# Mutating an antibody against a Paramecium MSP domain protein

A loop leucine, with lysines and arginines nearby, marked the site on the target, an MSP domain-containing protein from Paramecium. All structures and binding effects here were predicted by a model, and experiments might show otherwise.

Target sequence: MIATEQFDCLPIEEVSTMLGSIQMKEYPIFDVQKGVLTKKKVKYHNYDDEEIEIRFECEQSQYCTVNDKVVKIPPKGLDFLRIRILVPSNCQEHQISLTVDAHDKQTGLIKQKIIFKLNVVNP

Starting antibody Fv: VH: QVQLVQSGAEVKKPGSSVKVSCKASGYTSTDPVVSWVRQAPGQGLEYLGIILFGNGGTNYNEKFKGRVTITADKSTSTAYMELSSLRSEDTAVYYCAREGDDDDDYDSLFDVWGQGTMVTVSS VL: DVVMTQSPLSLPVTLGQPASISCRSSQSLLNSDGDEALYWFQQRPGQSPRRLIYKASNRDSGVPDRFSGSGSGTDFTLKISRVEAEDVGVYYCMQTRSTPYTFGQGTKLEIK

Here is the predicted structure of the unmutated complex.
């Protein structure tokens, strides 16, 4: 499985809300082994003409951690979401969906939700 | 620049417990990944377990299941490894090791090592 | 557990000559993202281990370019092109493909 290259090719889905549009981005399913640390890095693009500051947060924090610092991205630039996944050895789930929220630090609103689907395997 | 400083050497009786600390300094990240490894005198290296500071998630070498507990305190940047029901075979130098603070490459494990803590178990 | 087998276990070398250490795993270390989950460490006498190579072939910062790692799947090699006195110590390979993470037995490099 080639996780890093596949992440850049995923289609982007957008979900409209009453507060505006939140961009949805979903990556192809990939394997994670229980008890083995899995690290992924994916591009996050700033399409605005102004610098943005993004704080990432994983909604399923029991399975993953993400960038612990705010990411500052220049106009039309990019930076990376960095995700660490550790699924417990006693996990009973065969598939896990992780949602990472990209918060705009200045507005406090979510600009994007990034979805990873995990196929949970034994070593 | 970046350092892991471990607690001092310990002499313990069989059946007791030991708790070794590993304090990180010089790092910009507060959510590191820390692993524990031991080395019996004149012997090779043996993995004990891993902890993610960000969520407290752990994985242990099953050889030590039930005897090893790894914890972390984010406020002091300190990881702990406690080994219970000590035996003479547990006499070893105990090391903590942390992934590096290089934001360009999050997939590097065991980058920075502590100085080691000698634990001697004798009657 | 994945078994890591190093060869040789003892490696006496003349200063300035090359050295080669083999590491073989009982199963493939290739991750789904295309990386090899194989690391090399150096432990000088009386010191903590120091990482030399990550993901089979990537040299850590500050590691001299006389050290190189290669290999894939189950067979990996650490080479030192010209051994120096400071290279004395024990070298370990380690895999992180499966839990528990496991080390080779170590190779003790000595100067003749």

Antibody residues are labelled HC (heavy chain) or LC (light chain), and numbering is sequential along each chain. The starting design, in which HC Val33, HC Ile50 and HC Leu52 nestled against target Leu37, was the first lead.

## HC Asp31 to Asn, HC Tyr106 to Asp

Asparagine in place of HC Asp31, with aspartate in place of HC Tyr106, left predicted affinity about level. In CDR-H1, asparagine kept the backbone hydrogen bond to target Asp68 and removed a like-charge pairing, to no evident benefit. Neither residue at HC 106 engaged the target steadily.

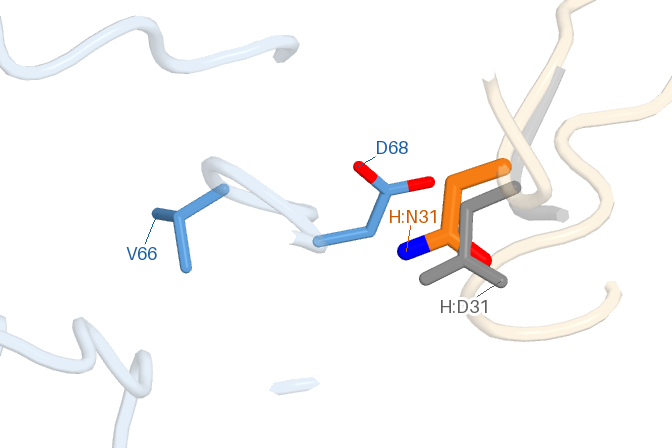
Asparagine (orange) in place of HC Asp31 (gray), with target Val66 and Asp68 (blue). Each close-up shows one of several predicted models, with close polar atoms joined by dashes; a bond that most other predictions lack is treated as absent in the text.

## HC Glu99 to Ala

With alanine in place of HC Glu99, predicted affinity fell. This CDR-H3 glutamate had formed salt bridges with target Lys39 and Arg84, whereas alanine only grazed target Leu37, and HC Ile50 lost its packing there. Negative charge probably suited this basic patch.

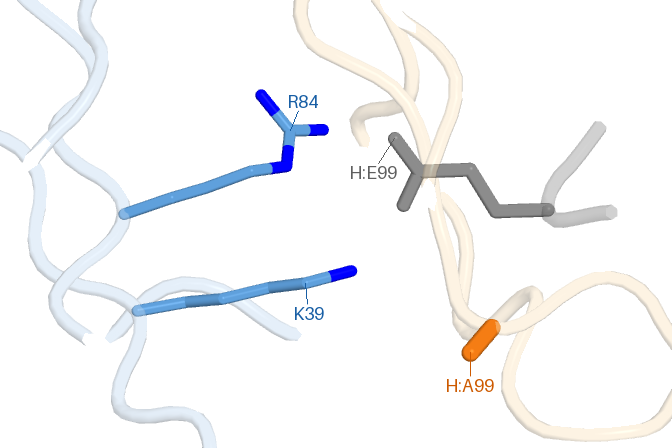
Alanine in place of HC Glu99, with target Lys39 and Arg84.

## HC Asn55 to Ile

Isoleucine in place of HC Asn55 made predicted affinity fall sharply. The CDR-H2 asparagine had hydrogen-bonded to the backbone of target Ser61 and rested against target Thr65. The variant could not be placed reliably, perhaps because a branched hydrocarbon cannot supply that bond.

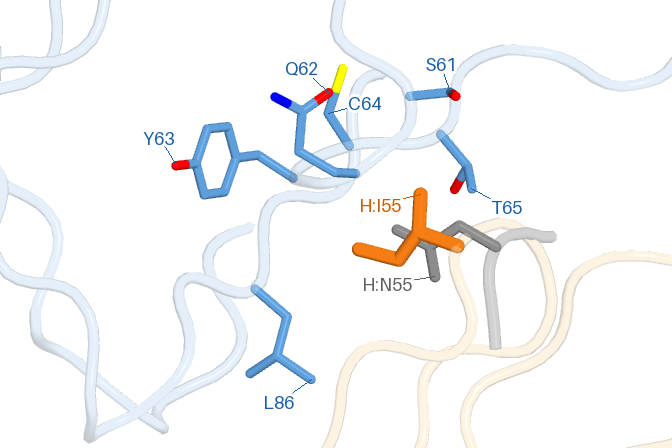
Isoleucine in place of HC Asn55, with target Ser61 through Thr65 and Leu86.

## HC Leu109 to His, LC Tyr101 to Phe

Histidine in place of HC Leu109 and phenylalanine in place of LC Tyr101 brought a large fall in predicted affinity. The leucine had brushed target Leu37, whose backbone hydrogen-bonded to the CDR-L3 tyrosine. No dependable pose emerged. Losing the hydroxyl or adding polarity beside that target leucine could each have been responsible.

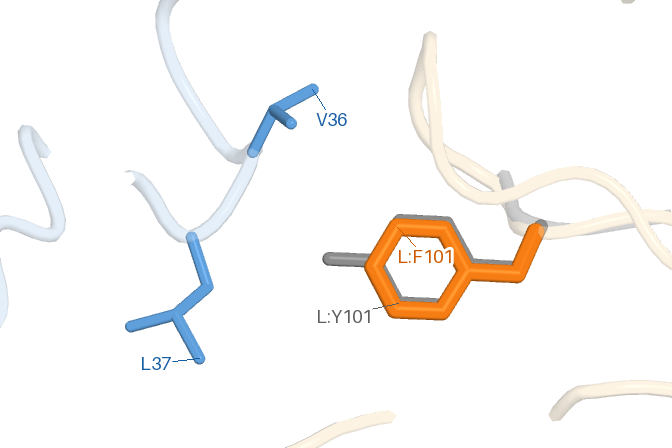
Phenylalanine in place of LC Tyr101, laid onto the earlier pose, with target Val36 and Leu37.

## HC Tyr106 to Lys, LC Ser98 to Ala

With lysine in place of HC Tyr106 and alanine in place of LC Ser98, predicted affinity hardly moved. HC 106 still found no lasting partner. The alanine settled against target Pro123, which serine had only skimmed, but the starting design remained the current lead.

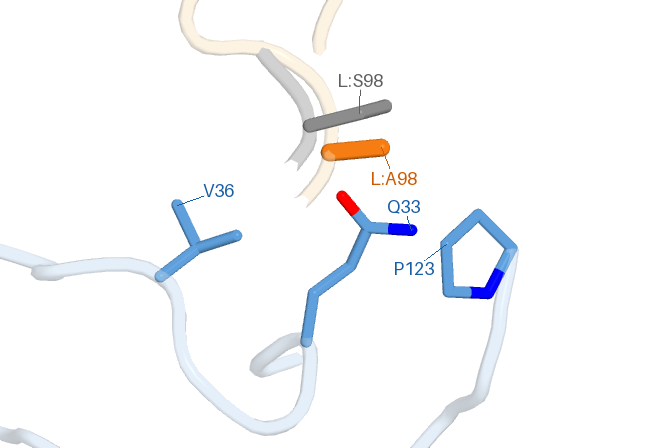
Alanine in place of LC Ser98, with target Gln33, Val36 and Pro123.

## HC Asn55 to Met, HC Asp107 to Thr

This variant carried methionine in place of HC Asn55 and threonine in place of HC Asp107, and predicted affinity fell steeply. Its pose was uncertain. The aspartate had held no stable contact, so the likelier cause was losing the asparagine's amide, as with isoleucine.

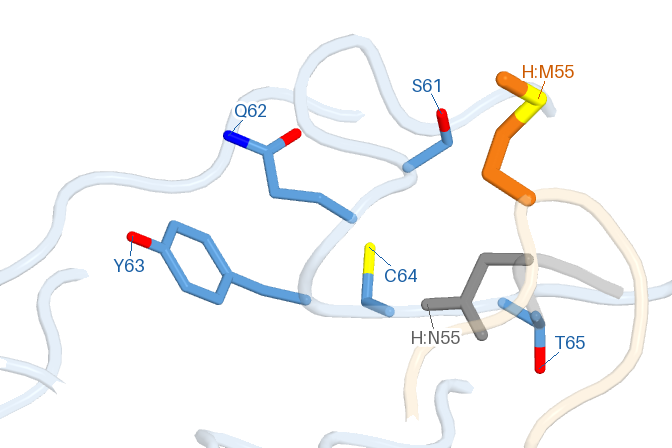
Methionine in place of HC Asn55, with target Ser61 through Thr65.

## HC Thr30 to Gln, HC Glu99 to Asp

With glutamine in place of HC Thr30 and aspartate in place of HC Glu99, predicted affinity rose, and the variant became the current lead. HC 30 exchanged a backbone hydrogen bond to target Asp68 for packing against target Arg84. The shorter acid at HC 99 lost its salt bridges, while HC Asp104 gained one with target Lys41. The acidic CDR-H3 may have settled better overall, though neither mutation was tested alone.

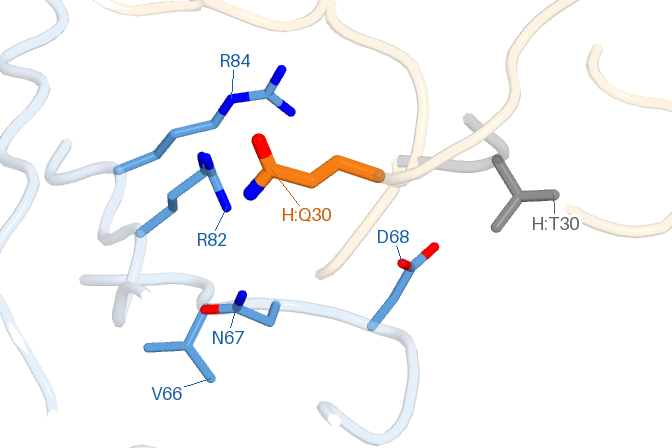
Glutamine in place of HC Thr30, the old binder laid onto the new pose, with target Asp68, Arg82 and Arg84.

## HC Asn59 to Phe, HC Asp99 to Lys

Phenylalanine in place of HC Asn59, with lysine in place of HC Asp99, sent predicted affinity far below the current lead's. The asparagine had hydrogen-bonded to target Ser89, which a phenyl ring cannot do, and lysine put positive charge near a basic patch. Either could have hurt, and there was no trustworthy pose to examine.

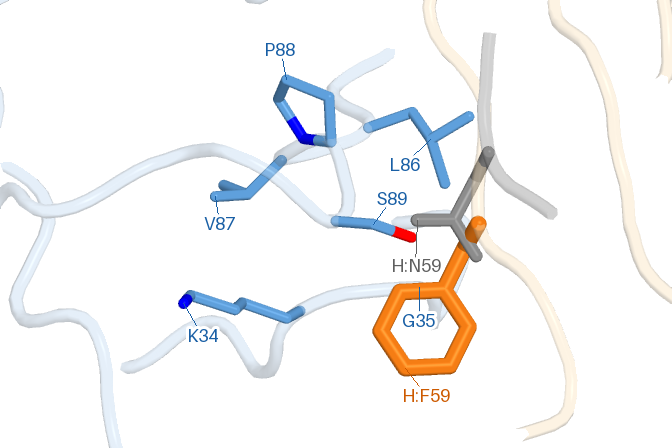
Phenylalanine in place of HC Asn59, with target Gly35, Leu86 and Ser89.

## HC Asp99 to Trp, LC Asp33 to Ile

Given tryptophan in place of HC Asp99 and isoleucine in place of LC Asp33, predicted affinity fell heavily. The binding geometry was unresolved. Tryptophan may have crowded target Leu37, while isoleucine could not keep the CDR-L1 salt bridge to target Lys40.

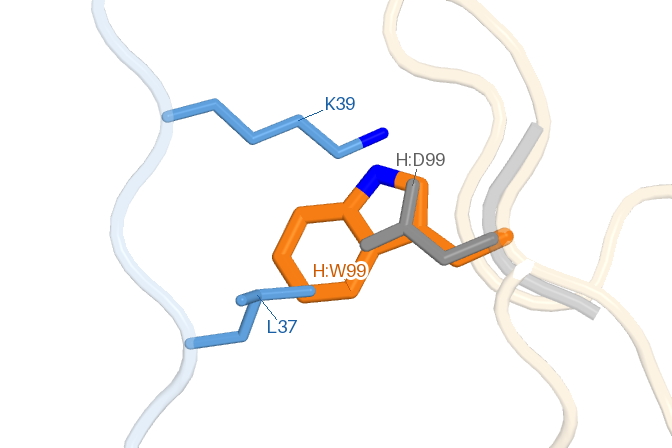
Tryptophan in place of HC Asp99, with target Leu37 and Lys39.

## LC Asp33 to Lys

Lysine in place of LC Asp33 raised predicted affinity and was carried forward. The salt bridge to target Lys40 gave way to glancing contacts, while LC Arg97 gained a hydrogen bond to target Gln33. These contacts hardly explain the rise; positive charge may have suited the nearby target acids Glu5 and Asp8.

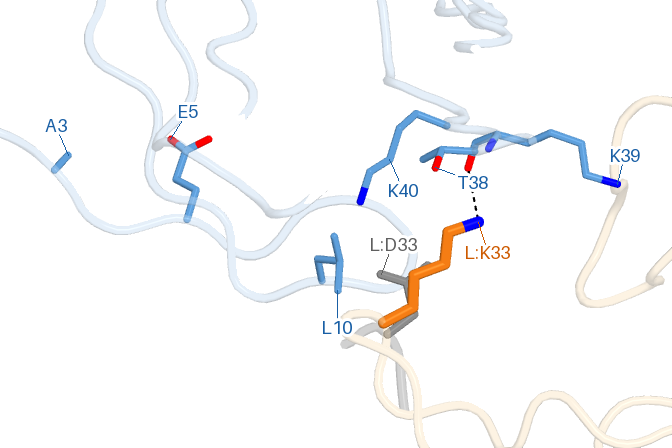
Lysine in place of LC Asp33, with target Glu5, Lys39 and Lys40.

## HC Thr58 to Met, LC Thr99 to Ile

Methionine in place of HC Thr58 and isoleucine in place of LC Thr99 produced a steep fall in predicted affinity. The HC threonine had lightly touched target Leu86 and Pro88, and the LC threonine had lain against target Gly35. Larger side chains may not have fitted, although the variant gave no reliable structure.

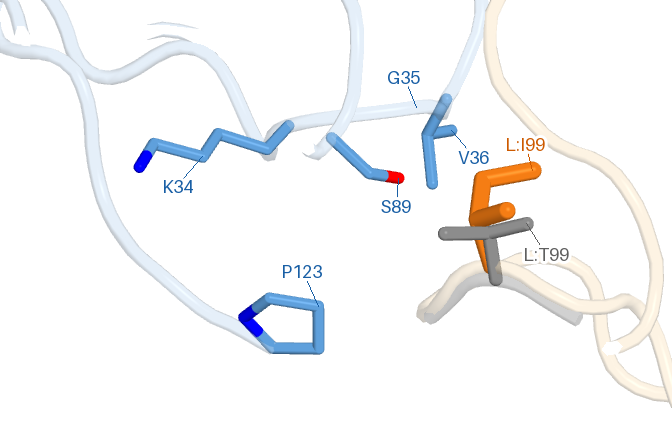
Isoleucine in place of LC Thr99, laid onto the earlier pose, with target Lys34, Gly35 and Val36.

## HC Asp102 to Gly

With glycine in place of HC Asp102, predicted affinity fell. The aspartate had made a salt bridge with target Lys39 and a backbone hydrogen bond to target Arg82. Glycine kept neither, and HC Asp101 lost its bridge to target Arg84, suggesting that the loop had loosened.

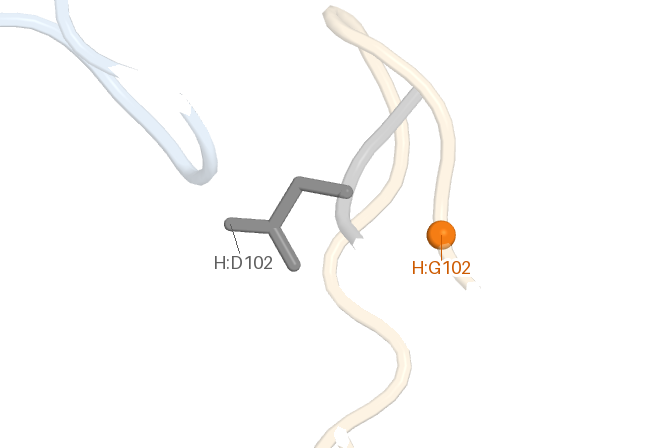
Glycine in place of HC Asp102, the old binder laid onto the new pose.

## HC Asp101 to Ile, LC Lys33 to Gly

Isoleucine in place of HC Asp101, alongside glycine in place of LC Lys33, lowered predicted affinity greatly. Isoleucine forfeited the salt bridge to target Arg84, and glycine, only just reaching target Glu5, removed the lysine that had helped earlier. Both losses plausibly contributed.

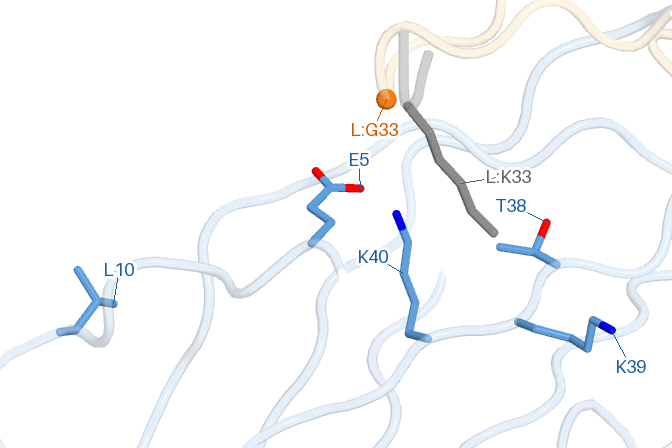
Glycine in place of LC Lys33, with target Glu5, Lys39 and Lys40.

## HC Gln30 to Thr, LC Thr99 to Ala

With threonine back in place of HC Gln30 and alanine in place of LC Thr99, predicted affinity rose, and both entered the current lead. HC 30 gave up its packing against target Arg82 and Arg84, while alanine stayed against target Gly35. HC Asp99 now pressed against target Leu37, and HC Asp101 against target Arg82. The smaller side chains perhaps let CDR-H3 sit closer, but their effects were not separated.

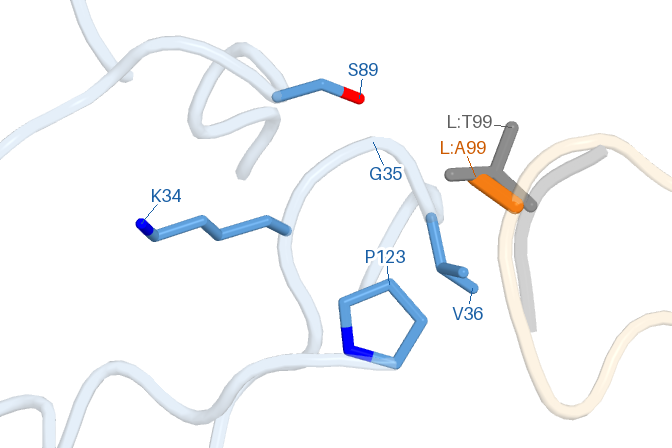
Alanine in place of LC Thr99, with target Lys34, Gly35 and Val36.

## LC Ser98 to Ala

Alanine in place of LC Ser98 left predicted affinity essentially unchanged and was not kept. Both residues lay against target Pro123, so the hydroxyl seemed to matter little.

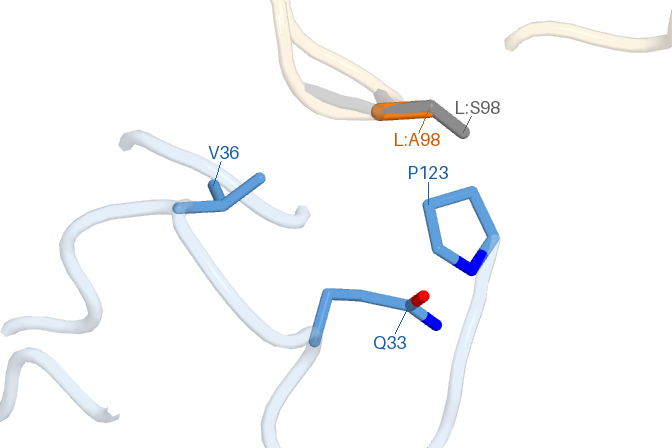
Alanine in place of LC Ser98, with target Gln33, Val36 and Pro123.

## HC Asp31 to Asn, LC Lys33 to Asp

With asparagine in place of HC Asp31 and aspartate in place of LC Lys33, predicted affinity fell. A like-charge pairing vanished at target Asp68, but another appeared between LC Asp33 and target Asp8. The pose shifted, and CDR-H3 lost contacts with target Leu37, Lys39 and Arg82. The LC mutation was the likelier cause, since it undid an earlier gain.

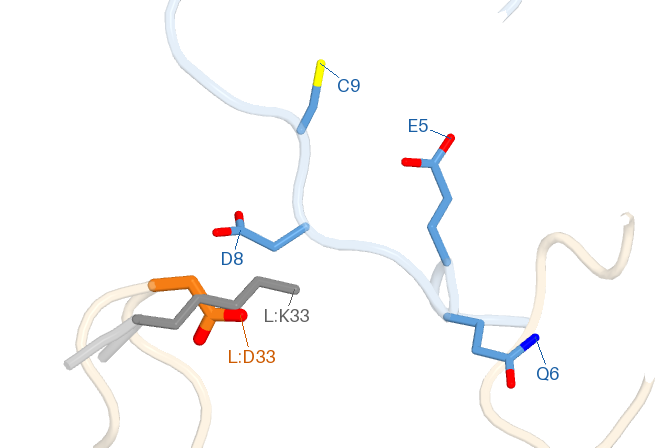
Aspartate in place of LC Lys33, with target Glu5, Gln6, Asp8 and Cys9.

## The best design and what the target wants

The best design carried aspartate in place of HC Glu99, lysine in place of LC Asp33 and alanine in place of LC Thr99. Its predicted affinity was far above the start's, and its interface was modelled with confidence.

Final sequence: VH: QVQLVQSGAEVKKPGSSVKVSCKASGYTSTDPVVSWVRQAPGQGLEYLGIILFGNGGTNYNEKFKGRVTITADKSTSTAYMELSSLRSEDTAVYYCARDGDDDDDYDSLFDVWGQGTMVTVSS VL: DVVMTQSPLSLPVTLGQPASISCRSSQSLLNSKGDEALYWFQQRPGQSPRRLIYKASNRDSGVPDRFSGSGSGTDFTLKISRVEAEDVGVYYCMQTRSAPYTFGQGTKLEIK

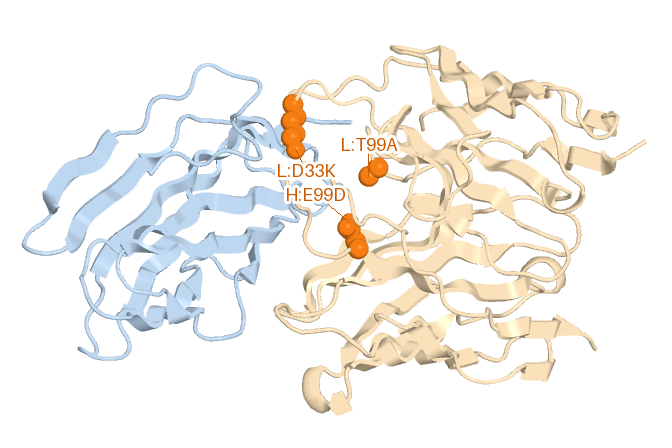
The final complex, with the target pale blue, the antibody pale orange and side chains that differ from the start as orange spheres.

The predictions favored hydrophobic side chains at HC 33, 50 and 52 around target Leu37, beside an acidic CDR-H3. There, aspartates at HC 99 and 101 through 104 paired with target Lys39, Lys41, Arg82 and Arg84. Asparagines at HC 55 and 59 supplied hydrogen bonds to target Ser61 and Ser89. The preferred light chain had lysine at LC 33, a small residue at LC 99 against target Gly35, and tyrosine at LC 101 against target Val36.

The predictions argued against hydrophobic replacements for those asparagines, removal of the contacting CDR-H3 acids, and aspartate at LC 33. Bulk at HC 99 or LC 99 also looked unfavorable, though it was tried only alongside other mutations. The changes tried at LC 98 and HC 106 made little difference.